Nanobody edits against the MATH domain of Arabidopsis At3g58340

The target surface considered here was a patch of strands, short helices and loops with a mixture of aliphatic, polar and charged side chains. It belongs to the MATH domain of At3g58340, a MATH domain and coiled-coil domain-containing protein from Arabidopsis thaliana. All complexes were modeled, and the binding outcomes drawn from them were predictions rather than measurements.

Target sequence: DKKFCWEIKNFSSLNSERCHSVPVVIGDCKWRLVAFPKGYKADYLSLYLEVADFKSLPSGWRRYVKFRACIVNQLSQELSVQQETQRWFDQNAPGWGFENMLLLTELNAKDGGFLVNGQVMIVAEV

Starting nanobody (VHH) sequence: EVQVVESGGGLVQPGGSLRLSCAASGFTSNTFINAMAWYRQAPGNQHERVAIIGLSGSALYRDSVKGRFTISRDNAKNTGYLQMNSLKSEDTAVYYCATRAVFRGPVYIPKEYWGQGTQVTVSS

Modelled complex:
């Protein structure tokens, strides 16, 4: 299992519907995190794990992944929000995750610990 | 079925005190409340988080209430409290309790449960 951190800088100023992390090599695949900072279908931050270069992988590729994600509370670690899941990823399902990772009102709360100095921190373990 | 019920709201003069209670029930033995939070909403405004407390007692407060409000919890009773002192007219709102419950199992899944709210009115 590999643990990596994604710092989303200037979170409140993001204009796009989605953003993604720099890919990380785990095993023989490049993986990245994808976030919908204004929500996908609800008032939540949505967060997904995705095979970054899935189109370049051989036909029939598959990976079984245990994915744990943590939205870090930068003021109090025990108040961090964590979710986990496990799933086969393949060419037909190269990304999977949490549509309702963290309520946006909680994420954006002043002095709430998730948004500090314009930055949100996410830690993933794959 | 999980229930979250607030109590303790009411009418109070500026400078007064109120203590809100949040009783959470209906959880199974494989569930614990990771965090309890108080939110408030005045008419025409978005709700805002006032305070949150974790399982071990770590607490965070909105700046406007820091030093006046104290959040606490009784883990054995799944009950949270918000002691509100030195109340001001701008504290007038419906106060909601929200709990973050975590279910222990093959997949770690947090869920949030909200109460229906209790009115706090600060008026001279």
């Amino acid at each position: 299992d590999k643990k990596f951190c994604w710092e989303i800088k200037n979170f409140s100023s993001l204009n796009s519907e989605r953003c993604h992390s720099v890919p990380v090599v785990i095993g023989d695949c490049k993986w990245r995190l994808v976030a919908f900072p204004k929500g996908y279908k609800a008032d939540y931050l949505s967060l997904y794990l995705e095979v970054a270069d899935f189109k370049s992988l051989p036909s029939g590729w598959r990976r079984y992944v245990k994915f744990r994600a943590c939205i870090v509370n930068q003021l109090s670690q025990e108040l961090s929000v964590q979710q986990e899941t496990q799933r086969w990823f393949d060419q037909n399902a190269p990304g999977w995750g949490f549509e309702n990772m963290l309520l946006l009102t909680e994420l954006n709360a002043k002095d709430g610990g998730f948004l500090v100095n314009g930055q949100v921190m996410i830690v993933a373990e794959v | 079925e999980v229930q979250v019920v607030e109590s303790g709201g009411g009418l109070v003069q500026p400078g007064g005190s109120l203590r809100l209670s949040c009783a959470a029930s209906g959880f199974t033995s494989n569930t614990f409340i990771n965090a309890m939070a108080w939110y408030r909403q005045a008419p025409g405004n978005q709700h805002e988080r006032v305070a949150i407390i974790g399982l071990s007692g770590s607490a965070l407060y909105r700046d406007s209430v820091k030093g006046r409000f104290t959040i606490s919890r009784d883990n054995a009773k799944n009950t949270g409290y918000l002691q509100m002192n030195s109340l001001k007219s701008e504290d007038t709102a419906v106060y909601y309790c929200a709990t973050r419950a975590v279910f222990r199992g093959p997949v770690y899944i947090p869920k949030e449960y909200w109460g229906q709210g209790t009115q706090v009115t600060v008026s001279s």

Residues were numbered sequentially along each chain, not by an antibody scheme. Each binder mutant was made from, and compared with, the best design so far, called the baseline. The starting design had no reliably modeled position on the target.

The edits I52L and S58Y in CDR2, together with E112F in CDR3, were disfavored by the calculation. They reshaped an aliphatic side chain, added aromatic rings and removed a negative charge. Neither design could be placed with confidence, so contacts offered no explanation.

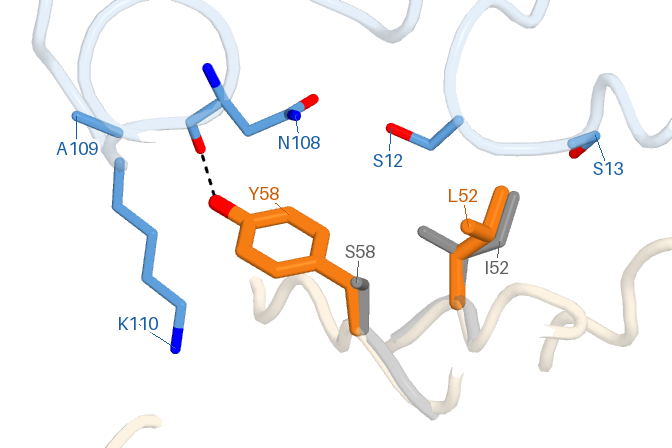
S58Y and I52L with target Ser12, Ser13, Asn108, Ala109 and Lys110, the old binder laid onto the new pose, with old side chains gray, new ones orange and target residues blue. Each close-up shows one of several predicted models, with close polar atoms joined by dashes; the description keeps to bonds found in a majority of the models.

With G54Y in CDR2 and Y108N in CDR3, computed binding went down. One loop gained a ring in place of a flexible glycine, while the other traded a ring for a small amide. The pose stayed uncertain, and the two effects could not be separated.

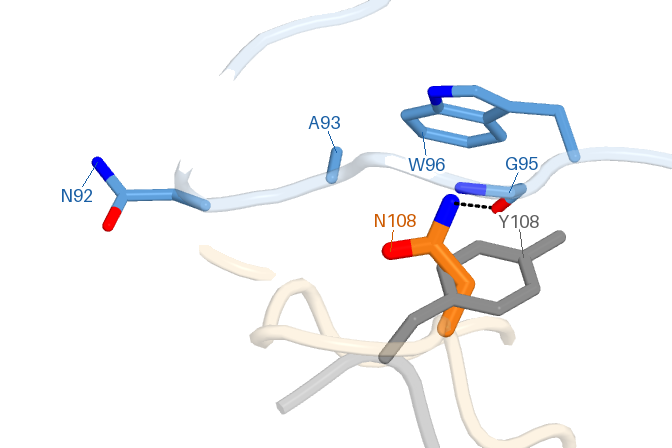
Y108N with target Asn92, Ala93, Gly95 and Trp96, the old binder laid onto the new pose.

G54H alone was predicted to be harmful. Both ring-bearing replacements of binder Gly54 had now appeared in disfavored mutants. CDR2 may have needed the small size or backbone freedom of glycine, although no dependable contacts supported that inference.

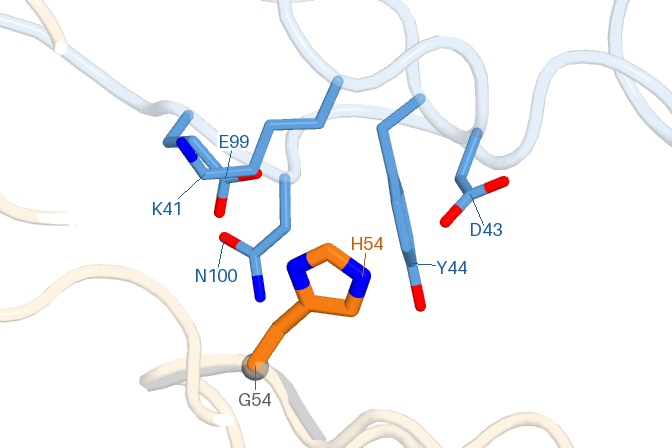
G54H with target Lys41, Asp43, Tyr44, Glu99 and Asn100, the old binder superposed on the new pose.

The CDR2 pair L55I and S56R left computed binding about the same. Exchanging leucine for its isomer and adding a long, positive side chain did not settle the binder on the target, and the edits were not kept.

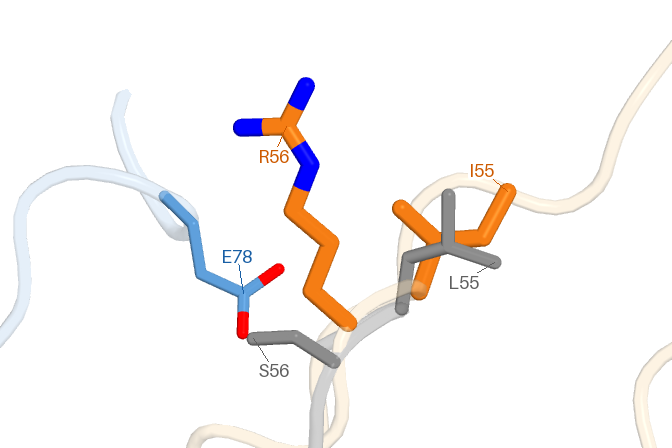
S56R and L55I with target Glu78.

Combining L55R in CDR2 with R100W in CDR3 was expected to hurt. In effect, a positive charge moved between loops and CDR3 gained a bulky indole. Without a trustworthy pose, the cause remained unclear.

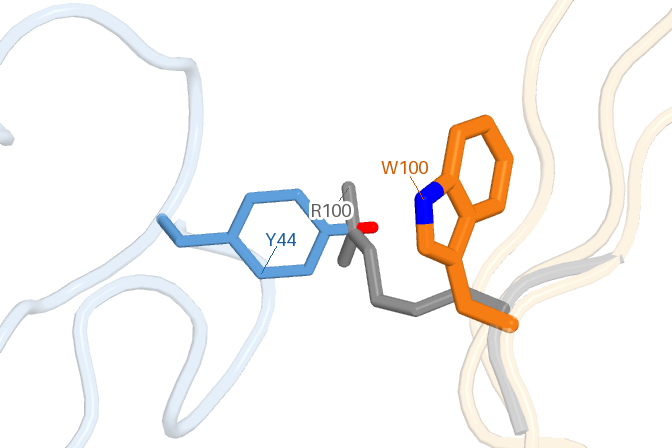
R100W with target Tyr44, the old binder laid onto the new pose.

S58Y on its own was disfavored by the calculation. This isolated one edit from the earlier triple mutant and suggested that a large ring suited this CDR2 position poorly, though the binder's placement was again unresolved.

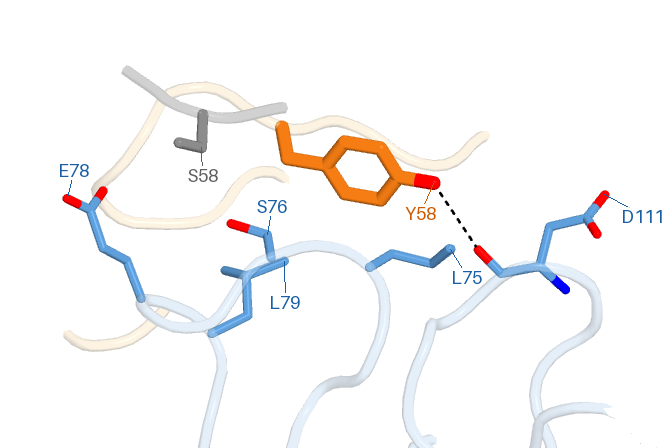
S58Y with target Leu75, Ser76, Glu78, Leu79 and Asp111.

A mutant carrying A35M in CDR1 with G54H and L60N in CDR2 was predicted to be harmful. It enlarged two small residues and made a hydrophobic one polar. G54H had already been disfavored alone, and no reliable complex showed what the other edits contributed. The starting design remained the baseline.

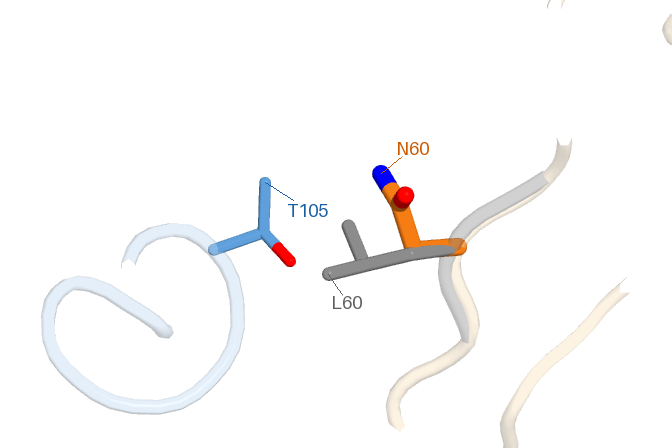
L60N with target Thr105, the old binder superposed on the new pose.

When S56R in CDR2 was joined by V107S and Y108I in CDR3, computed binding went up. A defined pose replaced the uncertain one. Binder Arg56 lay against target Glu78 and hydrogen-bonded to it through the binder's backbone. The new hydroxyl-bearing Ser107 of the binder hydrogen-bonded to target Thr85, while binder Ile108 rested on target Glu84 and bonded to it main chain to main chain.

Isoleucine favors an extended backbone, which may have helped CDR3 align with this target strand. No edit was isolated, however, and S56R had brought no gain when paired with L55I. All three edits entered the baseline.

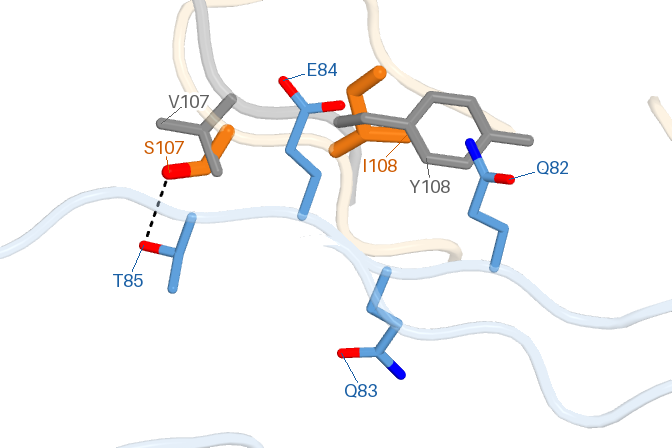
Y108I and V107S with target Gln82, Gln83, Glu84 and Thr85.

L55N in CDR2 was strongly disfavored by the calculation. Binder Leu55 had only grazed target Glu78, yet with the smaller, polar asparagine the complex could no longer be modeled with confidence. So slight a contact did not explain so large a drop, and the baseline kept leucine.

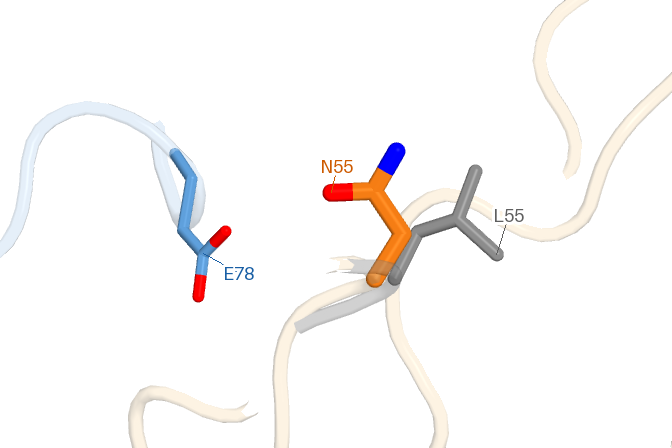
L55N with target Glu78.

With P110V in CDR3, computed binding rose sharply. Binder Pro110 had rested against target Gln83. Valine kept that contact, also reached target Val81, and formed a hydrogen bond from its backbone to target Gln83. Proline lacks an amide hydrogen and restricts the chain, so a strand-favoring valine probably fitted better along the target strand while offering a nonpolar partner to target Val81.

Elsewhere, binder Tyr39 met target Thr105, binder Arg49 met target Ala109, and binder Arg100 hydrogen-bonded to the backbone of target Leu79. Binder Ile109 lost its contact with target Gln83. The gain belonged to this single edit, which was carried forward.

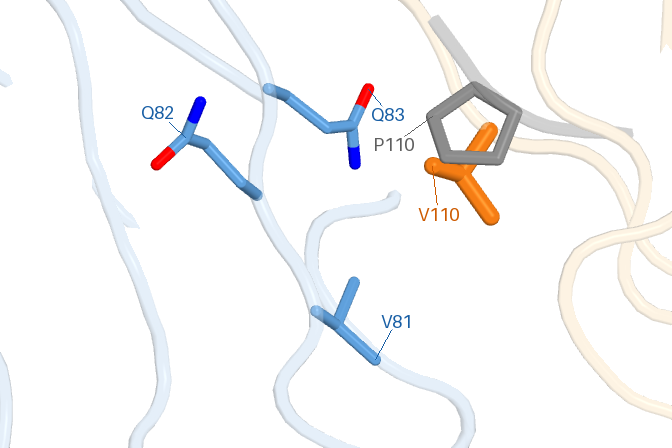
P110V with target Val81, Gln82 and Gln83.

L55N in CDR2 together with S107D in CDR3 was expected to help slightly. Binder Asp107 preserved the serine's hydrogen bond and close contact with target Thr85 and added a salt bridge to target Arg87. At binder position 55, leucine by now formed a backbone hydrogen bond to target Glu78, and asparagine did the same. Binder Trp114 gained contact with target Leu103, while binder Pro106 lost a backbone hydrogen bond to target Gln86.

The new charge pair was a plausible source of the gain, although S107D was not tested alone. Asparagine, so costly before, may have been tolerated because CDR3 was now better anchored. Both edits joined the baseline.

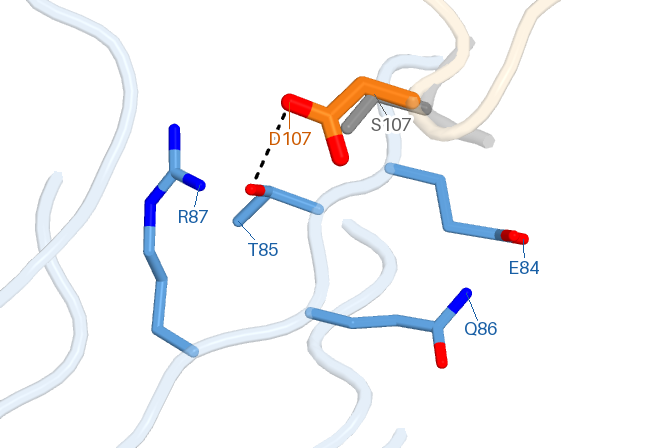
S107D with target Glu84, Thr85, Gln86 and Arg87.

The CDR2 edits S58A and A59T were predicted to be harmless but brought no gain. Alanine at binder position 58 lost the serine's hydrogen bond to target Ser76 but kept its backbone bond and contact with target Glu78. Neither residue at binder position 59 touched the target consistently. The serine hydroxyl therefore appeared dispensable in this pairing, and the baseline was unchanged.

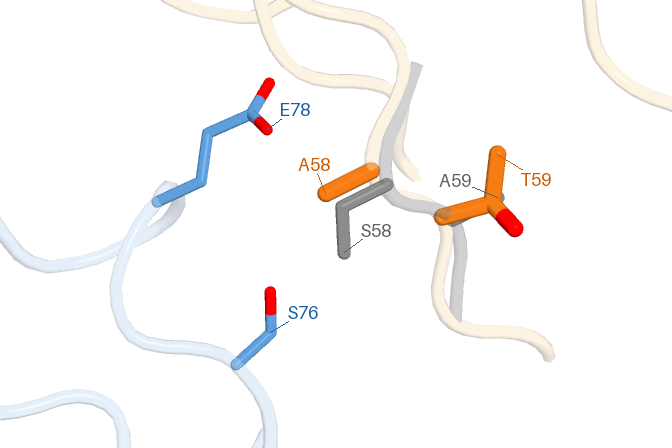
S58A and A59T with target Ser76 and Glu78.

After A35L in CDR1 and I52M in CDR2, computed binding fell steeply. In the baseline, binder Ile52 sat against target Leu79, which binder Ala35 only brushed; the mutant had no dependable pose. A larger leucine and a longer methionine may have crowded this hydrophobic contact, but neither edit could be blamed alone. Both were discarded.

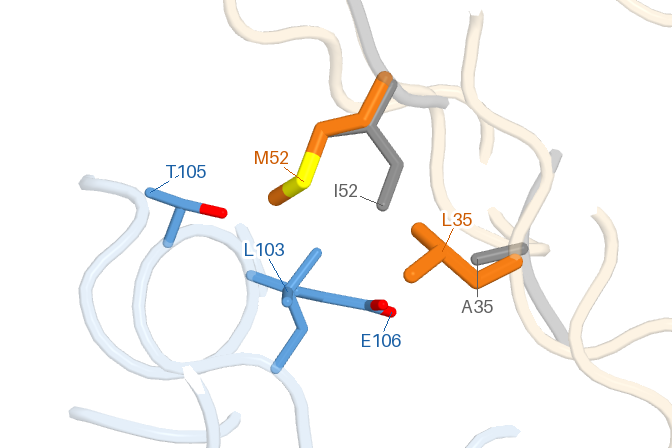
I52M and A35L with target Leu103, Thr105 and Glu106, the old binder laid onto the new pose.

S58N in CDR2 with I108R in CDR3 was slightly disfavored by the calculation. Binder Asn58 kept the existing contacts with target Glu78 and added a hydrogen bond to it, but gave up the bond to target Ser76. Binder Arg108 retained the contact and main-chain pairing with target Glu84, and also lay against target Gln82 and bonded to its backbone.

Binder Arg49 gained contact and a salt bridge with target Glu106, and binder Glu112 no longer sat close to that like charge. A backbone bond to target Glu78 shifted from binder Asn55 to binder Gly54. These mostly attractive changes did not explain the small decline, and the edits were not kept.

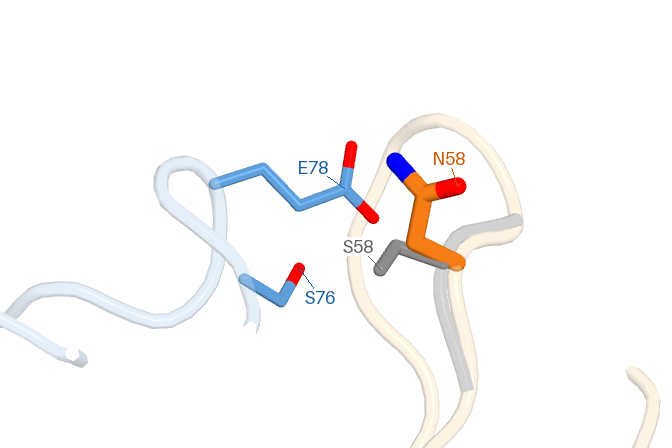
S58N with target Ser76 and Glu78.

The best design overall carried L55N, S56R, V107D, Y108I and P110V relative to the start. Its computed binding was far better than that of the starting nanobody, and its interface was modeled with confidence.

Final sequence: EVQVVESGGGLVQPGGSLRLSCAASGFTSNTFINAMAWYRQAPGNQHERVAIIGNRGSALYRDSVKGRFTISRDNAKNTGYLQMNSLKSEDTAVYYCATRAVFRGPDIIVKEYWGQGTQVTVSS

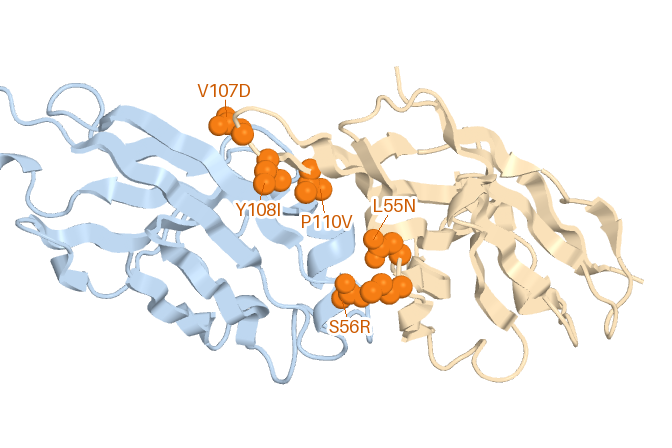
The whole final complex, with the target pale blue, the binder pale orange and side chains that differ from the start as orange spheres.

Taken together, the predictions favored a CDR3 running along the target strand from Val81 to Arg87. The clearest preference was for valine over proline at binder position 110. Isoleucine at 108 against target Glu84 and aspartate at 107 near target Thr85 and Arg87 were favored only in combination with other edits. Binder residues 55 to 58 held target Glu78 largely through their backbone, so loop shape probably mattered more there than charge, with a small serine or alanine acceptable at 58.

Aliphatic binder residues Ile52 and Leu60 covered target Leu79, binder Arg100 supplied a positive partner for target Glu106, and binder Trp114 lay on target Leu103. The predictions argued against rings at binder positions 54 and 58, against reshaping 35 and 52 together with leucine and methionine, and against asparagine at 55 without the accompanying Val110 and Asp107 in CDR3.